An arginine stands at one edge of this binding site, a positive charge beside a largely hydrophobic stretch of helical surface. It belongs to the target, a DUF3572 domain-containing protein from Hyphomicrobiales, against which we compare a ranked series of variants of a 93-residue minibinder. Every structure and outcome here is a computed prediction, untested by experiment.

Target sequence: MTKGPKNPQEVAEFVAIQALSFLASDPERLGLFLTESGIGPQTLRTAAADPKFLAGVLDFIVRDDATVKAFADASQLTPQAVANAREVLEPRWE

Starting binder: NPHPPLPGETPAERTARVTMIFLIKETLIIVLEKLLKLIRGGADAVVIFFGPLVEDFEKSDSARVRKAFEEVKKTKVFKEPMKYLDAFRAKNA

Here is the predicted structure of the unmutated complex.
Amino acid sequence: MTKGPKNPQEVAEFVAIQALSFLASDPERLGLFLTESGIGPQTLRTAAADPKFLAGVLDFIVRDDATVKAFADASQLTPQAVANAREVLEPRWE
Amino acid sequence: NPHPPLPGETPAERTARVTMIFLIKETLIIVLEKLLKLIRGGADAVVIFFGPLVEDFEKSDSARVRKAFEEVKKTKVFKEPMKYLDAFRAKNA
């Protein structure tokens, strides 16, 4: 058995990394994410070093119900688990 | 030039294809780097995580995505992960 994430922060990071790999397999959504985030192809690696990058990936996923559902289905997560992961990484309302 | 024009391909179509290959490659590098730091599994992490990811690309409904990923697999950065995965697949075939 792989050693998965052990605490809530690590679980949320793992969900966000899965979301990023989901986008990699869906170039149209990947392109929209980059455009909405102001990230160009040549600056993607630099943007990924930002500690808020993974939260931004989950922000993009949860904005659209169809995207949340597609990702949740692909990762065998519930849409609520995805939303919870996003909140753990960067609570917006506190 | 690693991605010469394909037969019948317009310049715009080639640019889109090369851009897709580049974006998939860069994104997967980020994914692998963050996973290896998070999970600390070494070769096991490569097989367990990278294997399903490769399957997702290989089974994509988009011919464009499948073809782009074949080019990504040939890049220097992915040769070693693919060797691990191929060896695992051969042992379990």
């Amino acid at each position: 058995m792989t050693k998965g994430p052990k605490n809530p922060q690590e679980v949320a990071e793992f969900v966000a990394i899965q979301a990023l790999s989901f986008l990699a397999s869906d170039p149209e959504r990947l392109g929209l994410f980059l455009t909405e985030s102001g990230i160009g192809p040549q600056t993607l690696r630099t943007a990924a070093a930002d500690p808020k990058f993974l939260a931004g990936v989950l922000d993009f996923i949860v904005r659209d119900d169809a995207t949340v559902k597609a990702f949740a289905d692909a990762s065998q997560l519930t849409p609520q688990a995805v939303a919870n992961a996003r909140e753990v990484l960067e609570p917006r309302w506190e | 030039n690693p991605h010469p024009p394909l037969p019948g391909e317009t310049p715009a179509e080639r640019t889109a294809r090369v851009t897709m290959i580049f974006l998939i490659k860069e994104t997967l590098i980020i994914v692998l780097e963050k996973l290896l730091k998070l999970i600390r599994g070494g070769a096991d992490a490569v097989v367990i995580f990278f294997g399903p990811l490769v399957e997702d690309f290989e089974k994509s409904d988009s011919a464009r995505v499948r073809k782009a990923f074949e080019e990504v697999k040939k890049t220097k950065v992915f040769k070693e992960p693919m060797k691990y995965l191929d060896a695992f697949r051969a042992k379990n075939a």

The binder's first helix lies across the site, with Glu26 forming a salt bridge to that arginine, target Arg45. Its second and third helices meet the target between Ser21 and Pro27. Each mutant is made from, and judged against, the parent sequence, meaning the best design so far.

We begin in helix 1 with F22L and L38I. Binder Phe22 rests against target Pro41 and Gln42, and Leu38 against target Pro5, Glu10, Glu13 and Phe14. Applied to this binder, the pair is predicted to be detrimental to binding and is dropped. Leu22 only grazes Pro41, and Ile38 loses Pro5, so thinner packing at either position could be responsible.

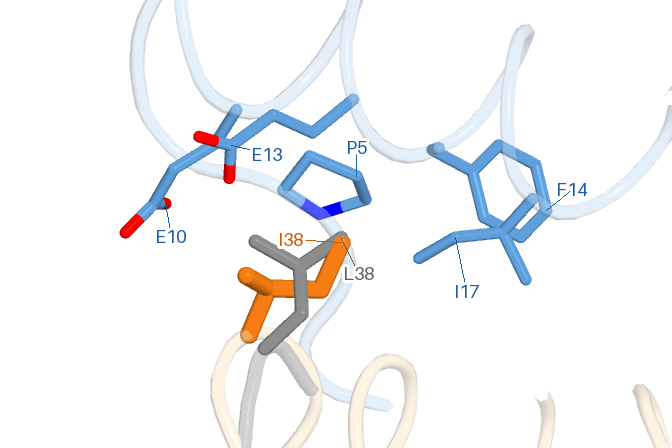
L38I beside target Pro5, Glu10, Glu13 and Phe14, with the old side chain gray, the new one orange and target residues blue. The close-ups each come from a single predicted structure, whose polar contacts are dashed; the text follows the consensus of the predictions, so the two can differ.

E26K reverses the charge facing target Arg45, while V31M lengthens a side chain seated on target Leu20 and Ser21. This mutant is a far worse predicted binder than the parent sequence. No reliable complex emerges, leaving charge repulsion and crowding as possible causes.

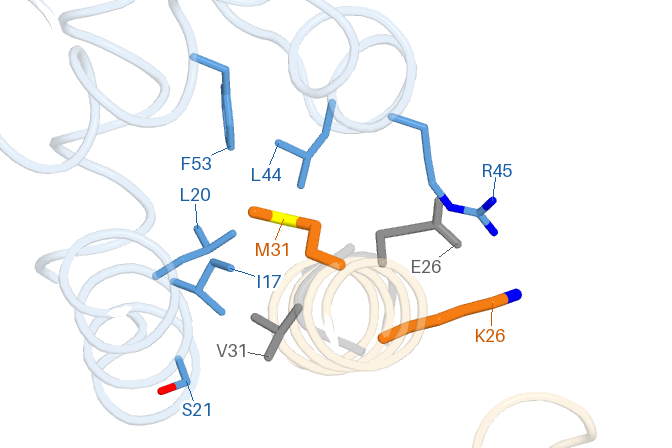
V31M and E26K laid onto the parent's pose, near target Leu20, Ser21 and Arg45.

E26D shortens the acid paired with target Arg45, and V65Y enlarges a helix 3 residue touching target Pro27. Together they improve predicted binding, and this mutant becomes the parent sequence. Asp26 only brushes Arg45, while Tyr65 takes over target Ala24 and Ser25 from binder Phe57. Binder Arg64 now reaches Pro27, and binder Lys34 adds target Phe53. The rearranged packing may help, but neither mutation can be credited alone.

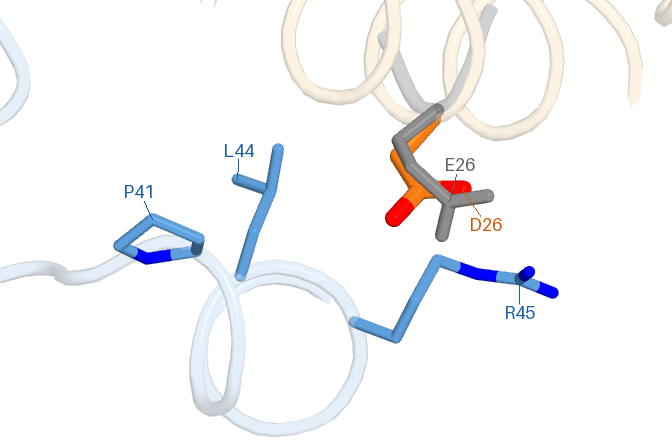
E26D with target Pro41, Leu44 and Arg45.

Now consider K34F with F57Y. Binder Lys34 lies against target Ile17, Ala48, Phe53 and Leu54 and hydrogen-bonds to the Ala48 backbone; Phe57, in helix 2, skims target Ser21. The combination is predicted to be highly detrimental to binding. The binder has no dependable placement, perhaps because phenylalanine cannot donate that hydrogen bond, though Tyr57 may contribute.

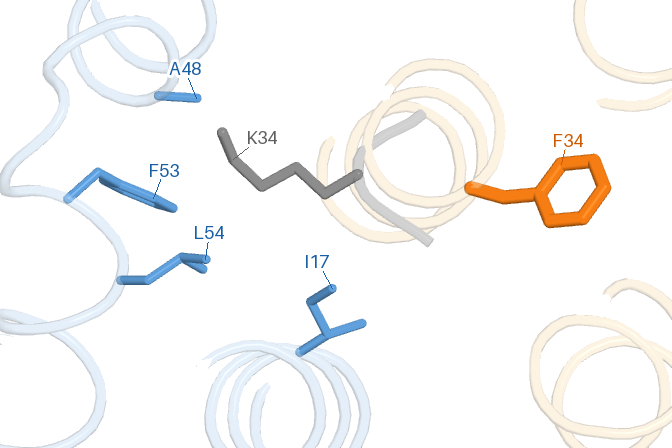
K34F superimposed on the parent's pose, among target Ile17, Ala48, Phe53 and Leu54.

G41K adds a side chain at the end of helix 1, where binder Gly41 has no consistent target contact. The mutant is expected to bind far worse than the parent sequence, and its pose is uncertain. Contacts do not explain this, although glycine often ends helices with backbone angles that other residues adopt poorly.

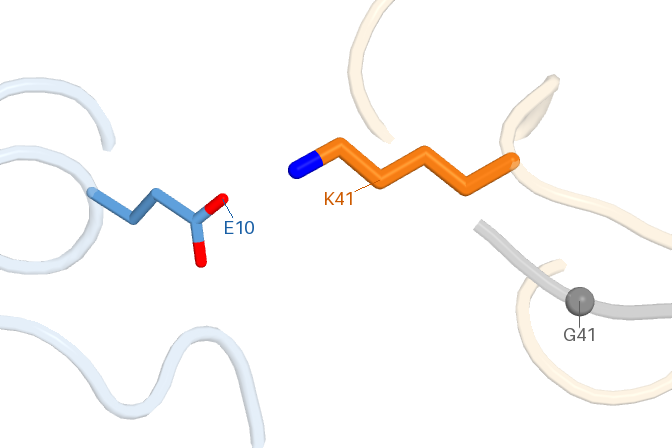
G41K laid onto the parent's pose, near target Glu10.

E33Y replaces a helix 1 glutamate that, in this parent, forms a salt bridge with target Arg45. The mutation greatly weakens predicted binding. No trustworthy pose results, plausibly because neutral tyrosine cannot balance the arginine's charge.

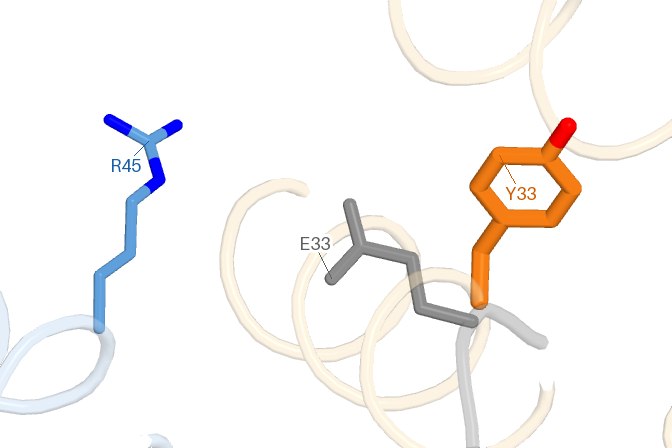
E33Y beside target Arg45.

V31S and F49Y alter binder Val31, on target Leu20 and Ser21, and Phe49 of helix 2, on target Gly4. In this binder they are predicted to be very harmful to binding. The complex is unresolved; serine may offer Leu20 too little nonpolar surface, or the tyrosine hydroxyl may fit badly.

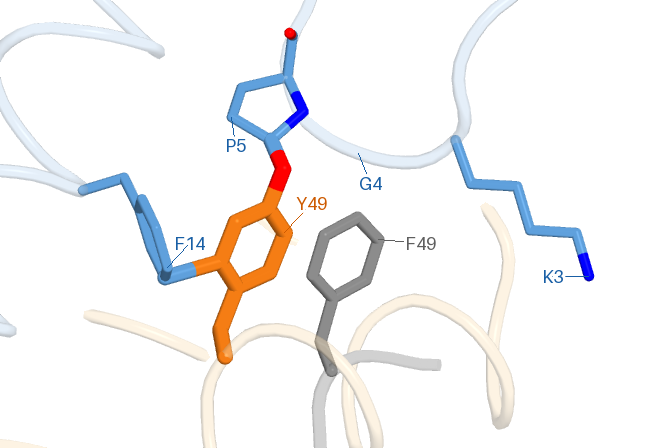
F49Y with target Lys3, Gly4, Pro5 and Phe14.

K34F now comes alone, replacing the lysine that touches target Ile17, Phe53 and Leu54 and bonds to the Ala48 backbone. This mutant is computed to be a far worse binder than the parent sequence, with no settled pose. K34F thus suffices without F57Y. The site seems to suit a slender chain with a polar tip better than a rigid ring.

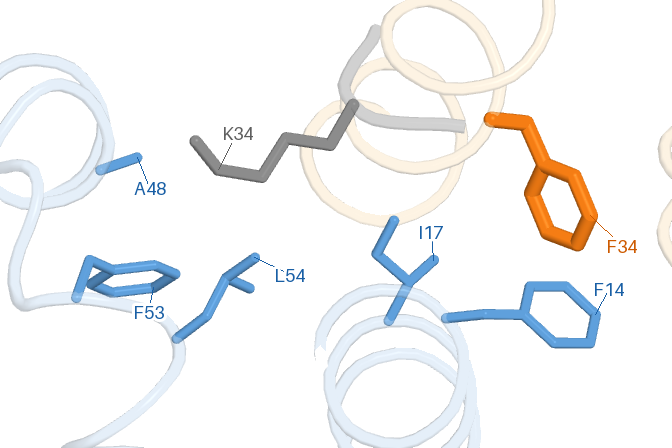
K34F overlaid on the parent's pose, with target Phe14, Ile17, Ala48, Phe53 and Leu54.

K34L puts an aliphatic residue in place of the same lysine, and E58S changes a helix 2 residue with no lasting target contact. The pair sharply weakens modelled binding. Binder Leu34 retains only target Ile17, and the pose shifts: binder Ile24 gains target Pro27, while binder Ile30, Phe49 and Arg64 lose target Leu20, Gly4 and Pro27, respectively. This fits an anchoring role for the lysine, though E58S is not separately tested.

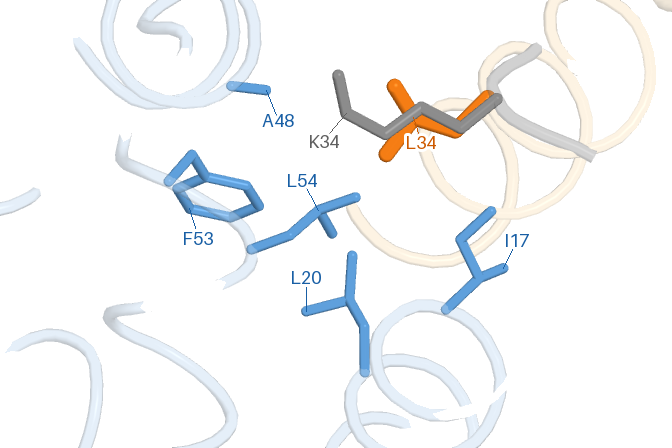
K34L among target Ile17, Leu20, Ala48, Phe53 and Leu54.

D26S removes a binder carboxylate that lightly touches target Pro41, Leu44 and Arg45. Applied here, it is predicted to be strongly detrimental to binding. No reliable pose remains. Since charges attract without tight packing, the aspartate probably matters more than its light contact suggests.

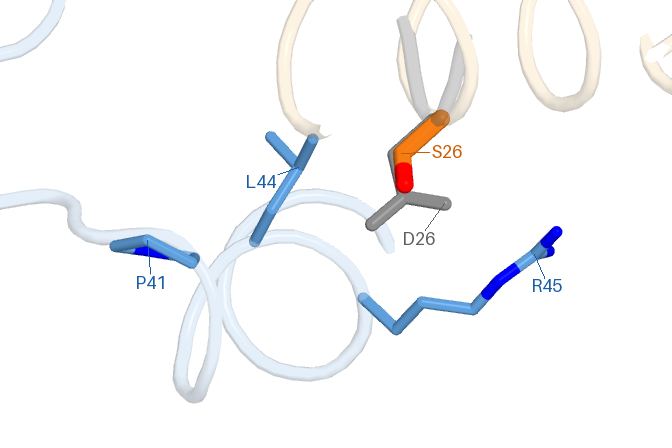
D26S near target Pro41, Leu44 and Arg45.

I48Y enlarges a helix 2 residue grazing target Lys3, and Y65N removes the ring covering target Ala24 and Ser25. The mutant is a much poorer predicted binder than the parent sequence. With its placement uncertain, we cannot separate added bulk at binder position 48 from lost packing at 65.

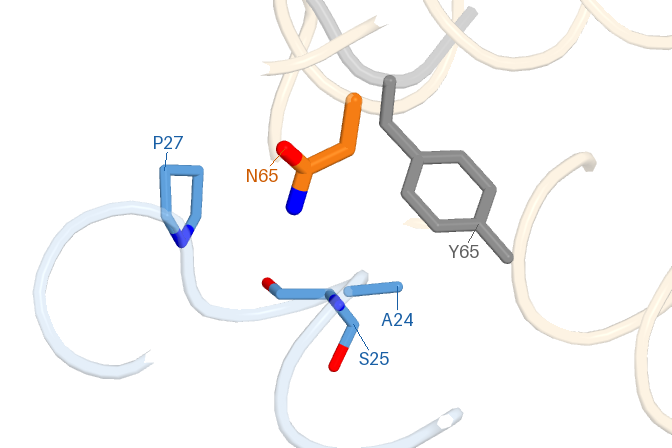
Y65N laid onto the parent's pose, beside target Ala24, Ser25 and Pro27.

V31N sets an amide where valine meets target Leu20 and Ser21, while R40H changes a helix 1 residue lacking a steady target partner. Together they greatly weaken predicted binding and leave no credible pose. Methionine, serine and asparagine at binder position 31 all accompany large losses, suggesting a preference for compact hydrophobic shape, but each comes with a second mutation.

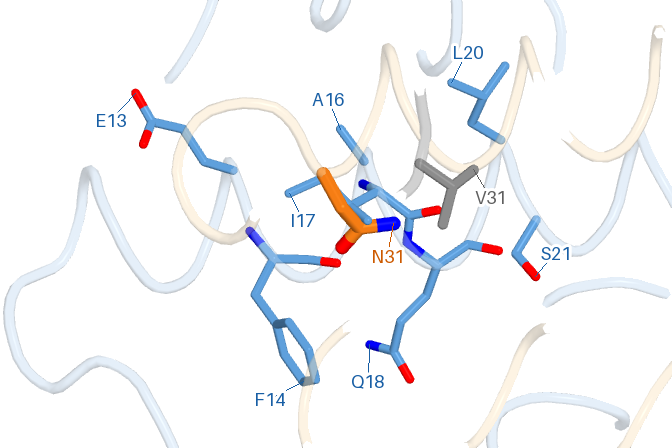
V31N overlaid on the parent's pose, near target Ile17, Leu20 and Ser21.

I29F introduces a ring in helix 1 where isoleucine just reaches target Arg45. In this binder it is predicted to be severely detrimental to binding. The complex is poorly defined, and the slight original contact does not explain so large an effect.

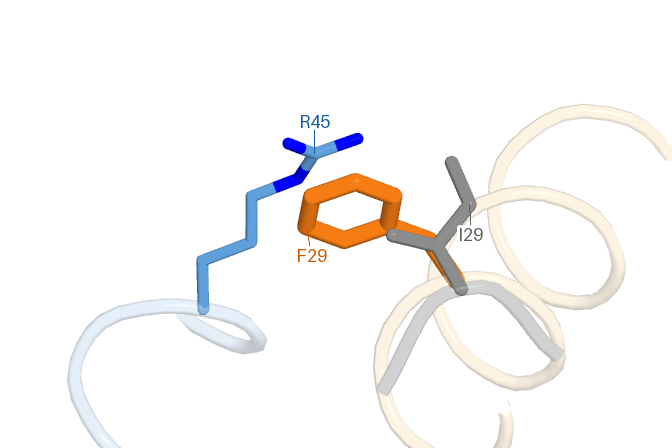
I29F beside target Arg45.

R64V and Y65V change neighbours in helix 3, where Arg64 touches target Pro27 and Tyr65 covers target Ala24 and Ser25. This mutant is a better predicted binder than the parent sequence and replaces it. Both valines meet Pro27, Val65 also touches Ser25, and binder Phe57 returns to Ala24 and Ser25. Binder Leu38 gains target Ile17, while binder Ile30 loses target Leu20. Small nonpolar groups plausibly suit the proline ring and leave room for Phe57. Note that position 65 is back to its starting residue.

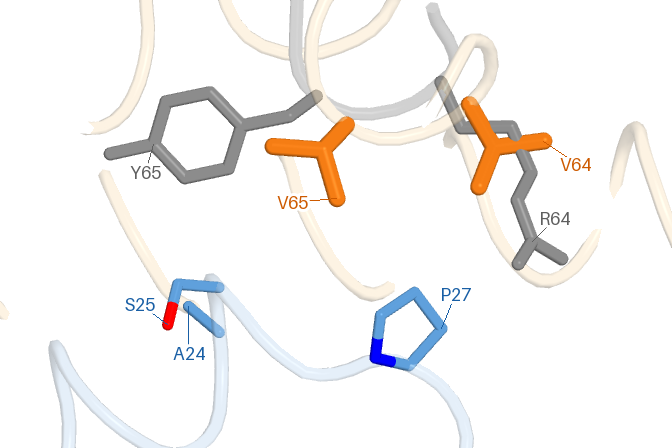
R64V and Y65V with target Ala24, Ser25 and Pro27.

L23G and I30E alter helix 1, where Leu23 contacts target Leu34 and Pro41, and Ile30 contacts target Leu44, Arg45 and Ala48. They weaken computed binding drastically, and no clear pose is found. Glycine removes packing and may loosen the helix, while glutamate may be costly to bury, even near an arginine.

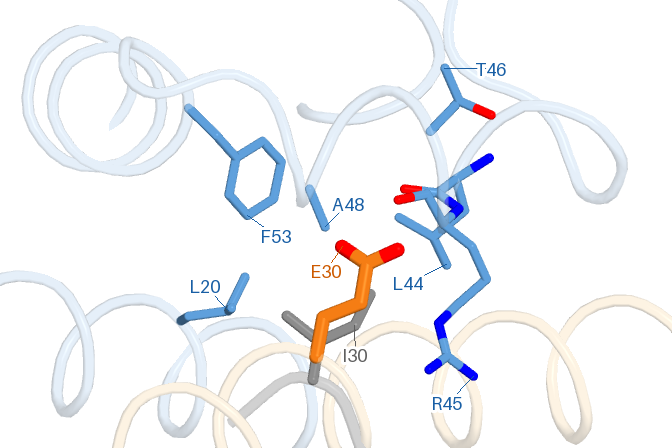
I30E laid onto the parent's pose, among target Leu20, Leu44, Arg45 and Ala48.

M20V and S62M both concern target Pro27, which binder Met20 leans on from helix 1 and binder Ser62 grazes from a loop. The pair is predicted to be very damaging to binding. Without a dependable structure, valine's shorter reach and methionine's added bulk are both candidate explanations.

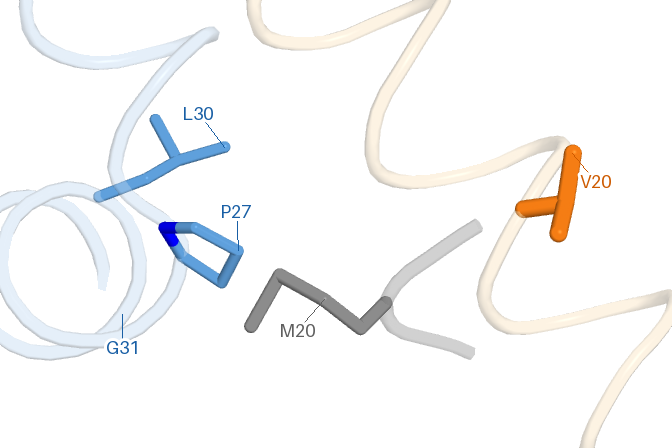
M20V superimposed on the parent's pose, near target Pro27, Leu30 and Gly31.

P52K replaces a helix 2 proline that makes no persistent target contact. The mutant is expected to bind better than the parent sequence and is carried forward. Lys52 merely brushes target Ala74, but binder Ala43 gains target Pro5, and binder Leu35 takes over from Leu38 on target Ile17. The benefit may be indirect, since replacing proline restores a backbone hydrogen-bond donor to the helix.

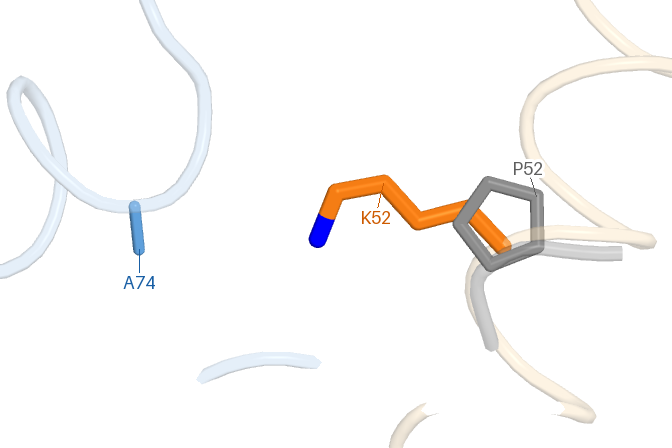
P52K near target Ala74.

I29H and L53I change binder residues in marginal contact with target Arg45 and Ser21, respectively. They have essentially no effect on predicted binding, so the parent sequence stays. His29 lies against Arg45 and hydrogen-bonds to it, while Ile53 remains marginal. Binder Asp26 gains packing against Arg45, and binder Ile30 trades that arginine for target Leu20. Histidine's polar ring may be tolerated where phenylalanine's is not, although the parents differ. A new hydrogen bond need not bring a net gain.

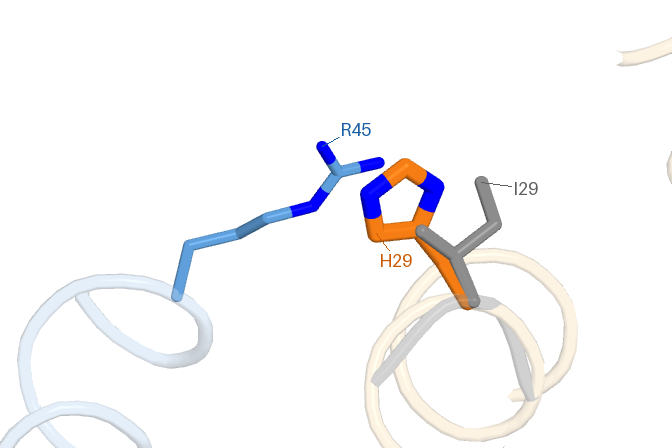
I29H beside target Arg45.

The best design overall carries E26D, P52K and R64V. It ranks far above the start, with a confidently predicted interface.

Final binder: NPHPPLPGETPAERTARVTMIFLIKDTLIIVLEKLLKLIRGGADAVVIFFGKLVEDFEKSDSAVVRKAFEEVKKTKVFKEPMKYLDAFRAKNA

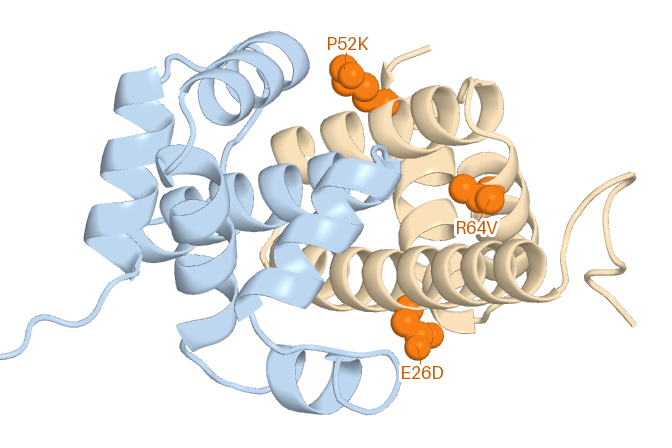
The final complex, with the target pale blue, the binder pale orange and side chains that differ from the start as orange spheres.

What does this target want? The predictions favor a largely nonpolar face on binder helix 1: Met20, Leu23, Thr27, Leu28, Ile30, Val31, Leu35 and Leu38, covering target residues that include Phe14, Ile17, Leu20, Ala24 and Leu44. Within that face they favor lysine at 34, which combines packing with a hydrogen bond to the target's Ala48 backbone. Near target Arg45 they favor acids at binder positions 26 and 33.

Beyond that helix, the preferred model places binder Phe49 on target Phe14, Gln18 and Ser21, binder Phe57 on target Ala24 and Ser25, and valines at 64 and 65 around target Pro27. Lysine is favored over proline at binder position 52. The backbone of binder Gly41 bonds to target Lys6, and those of binder Asp44 and Ala45 to the backbone of target Lys3.

In the binder, the predictions argue most directly against removing either acid, placing phenylalanine at 29 or 34, or replacing Gly41 with lysine. Paired mutations also caution, less conclusively, against stripping down Leu23, charging position 30, or making position 31 polar or longer.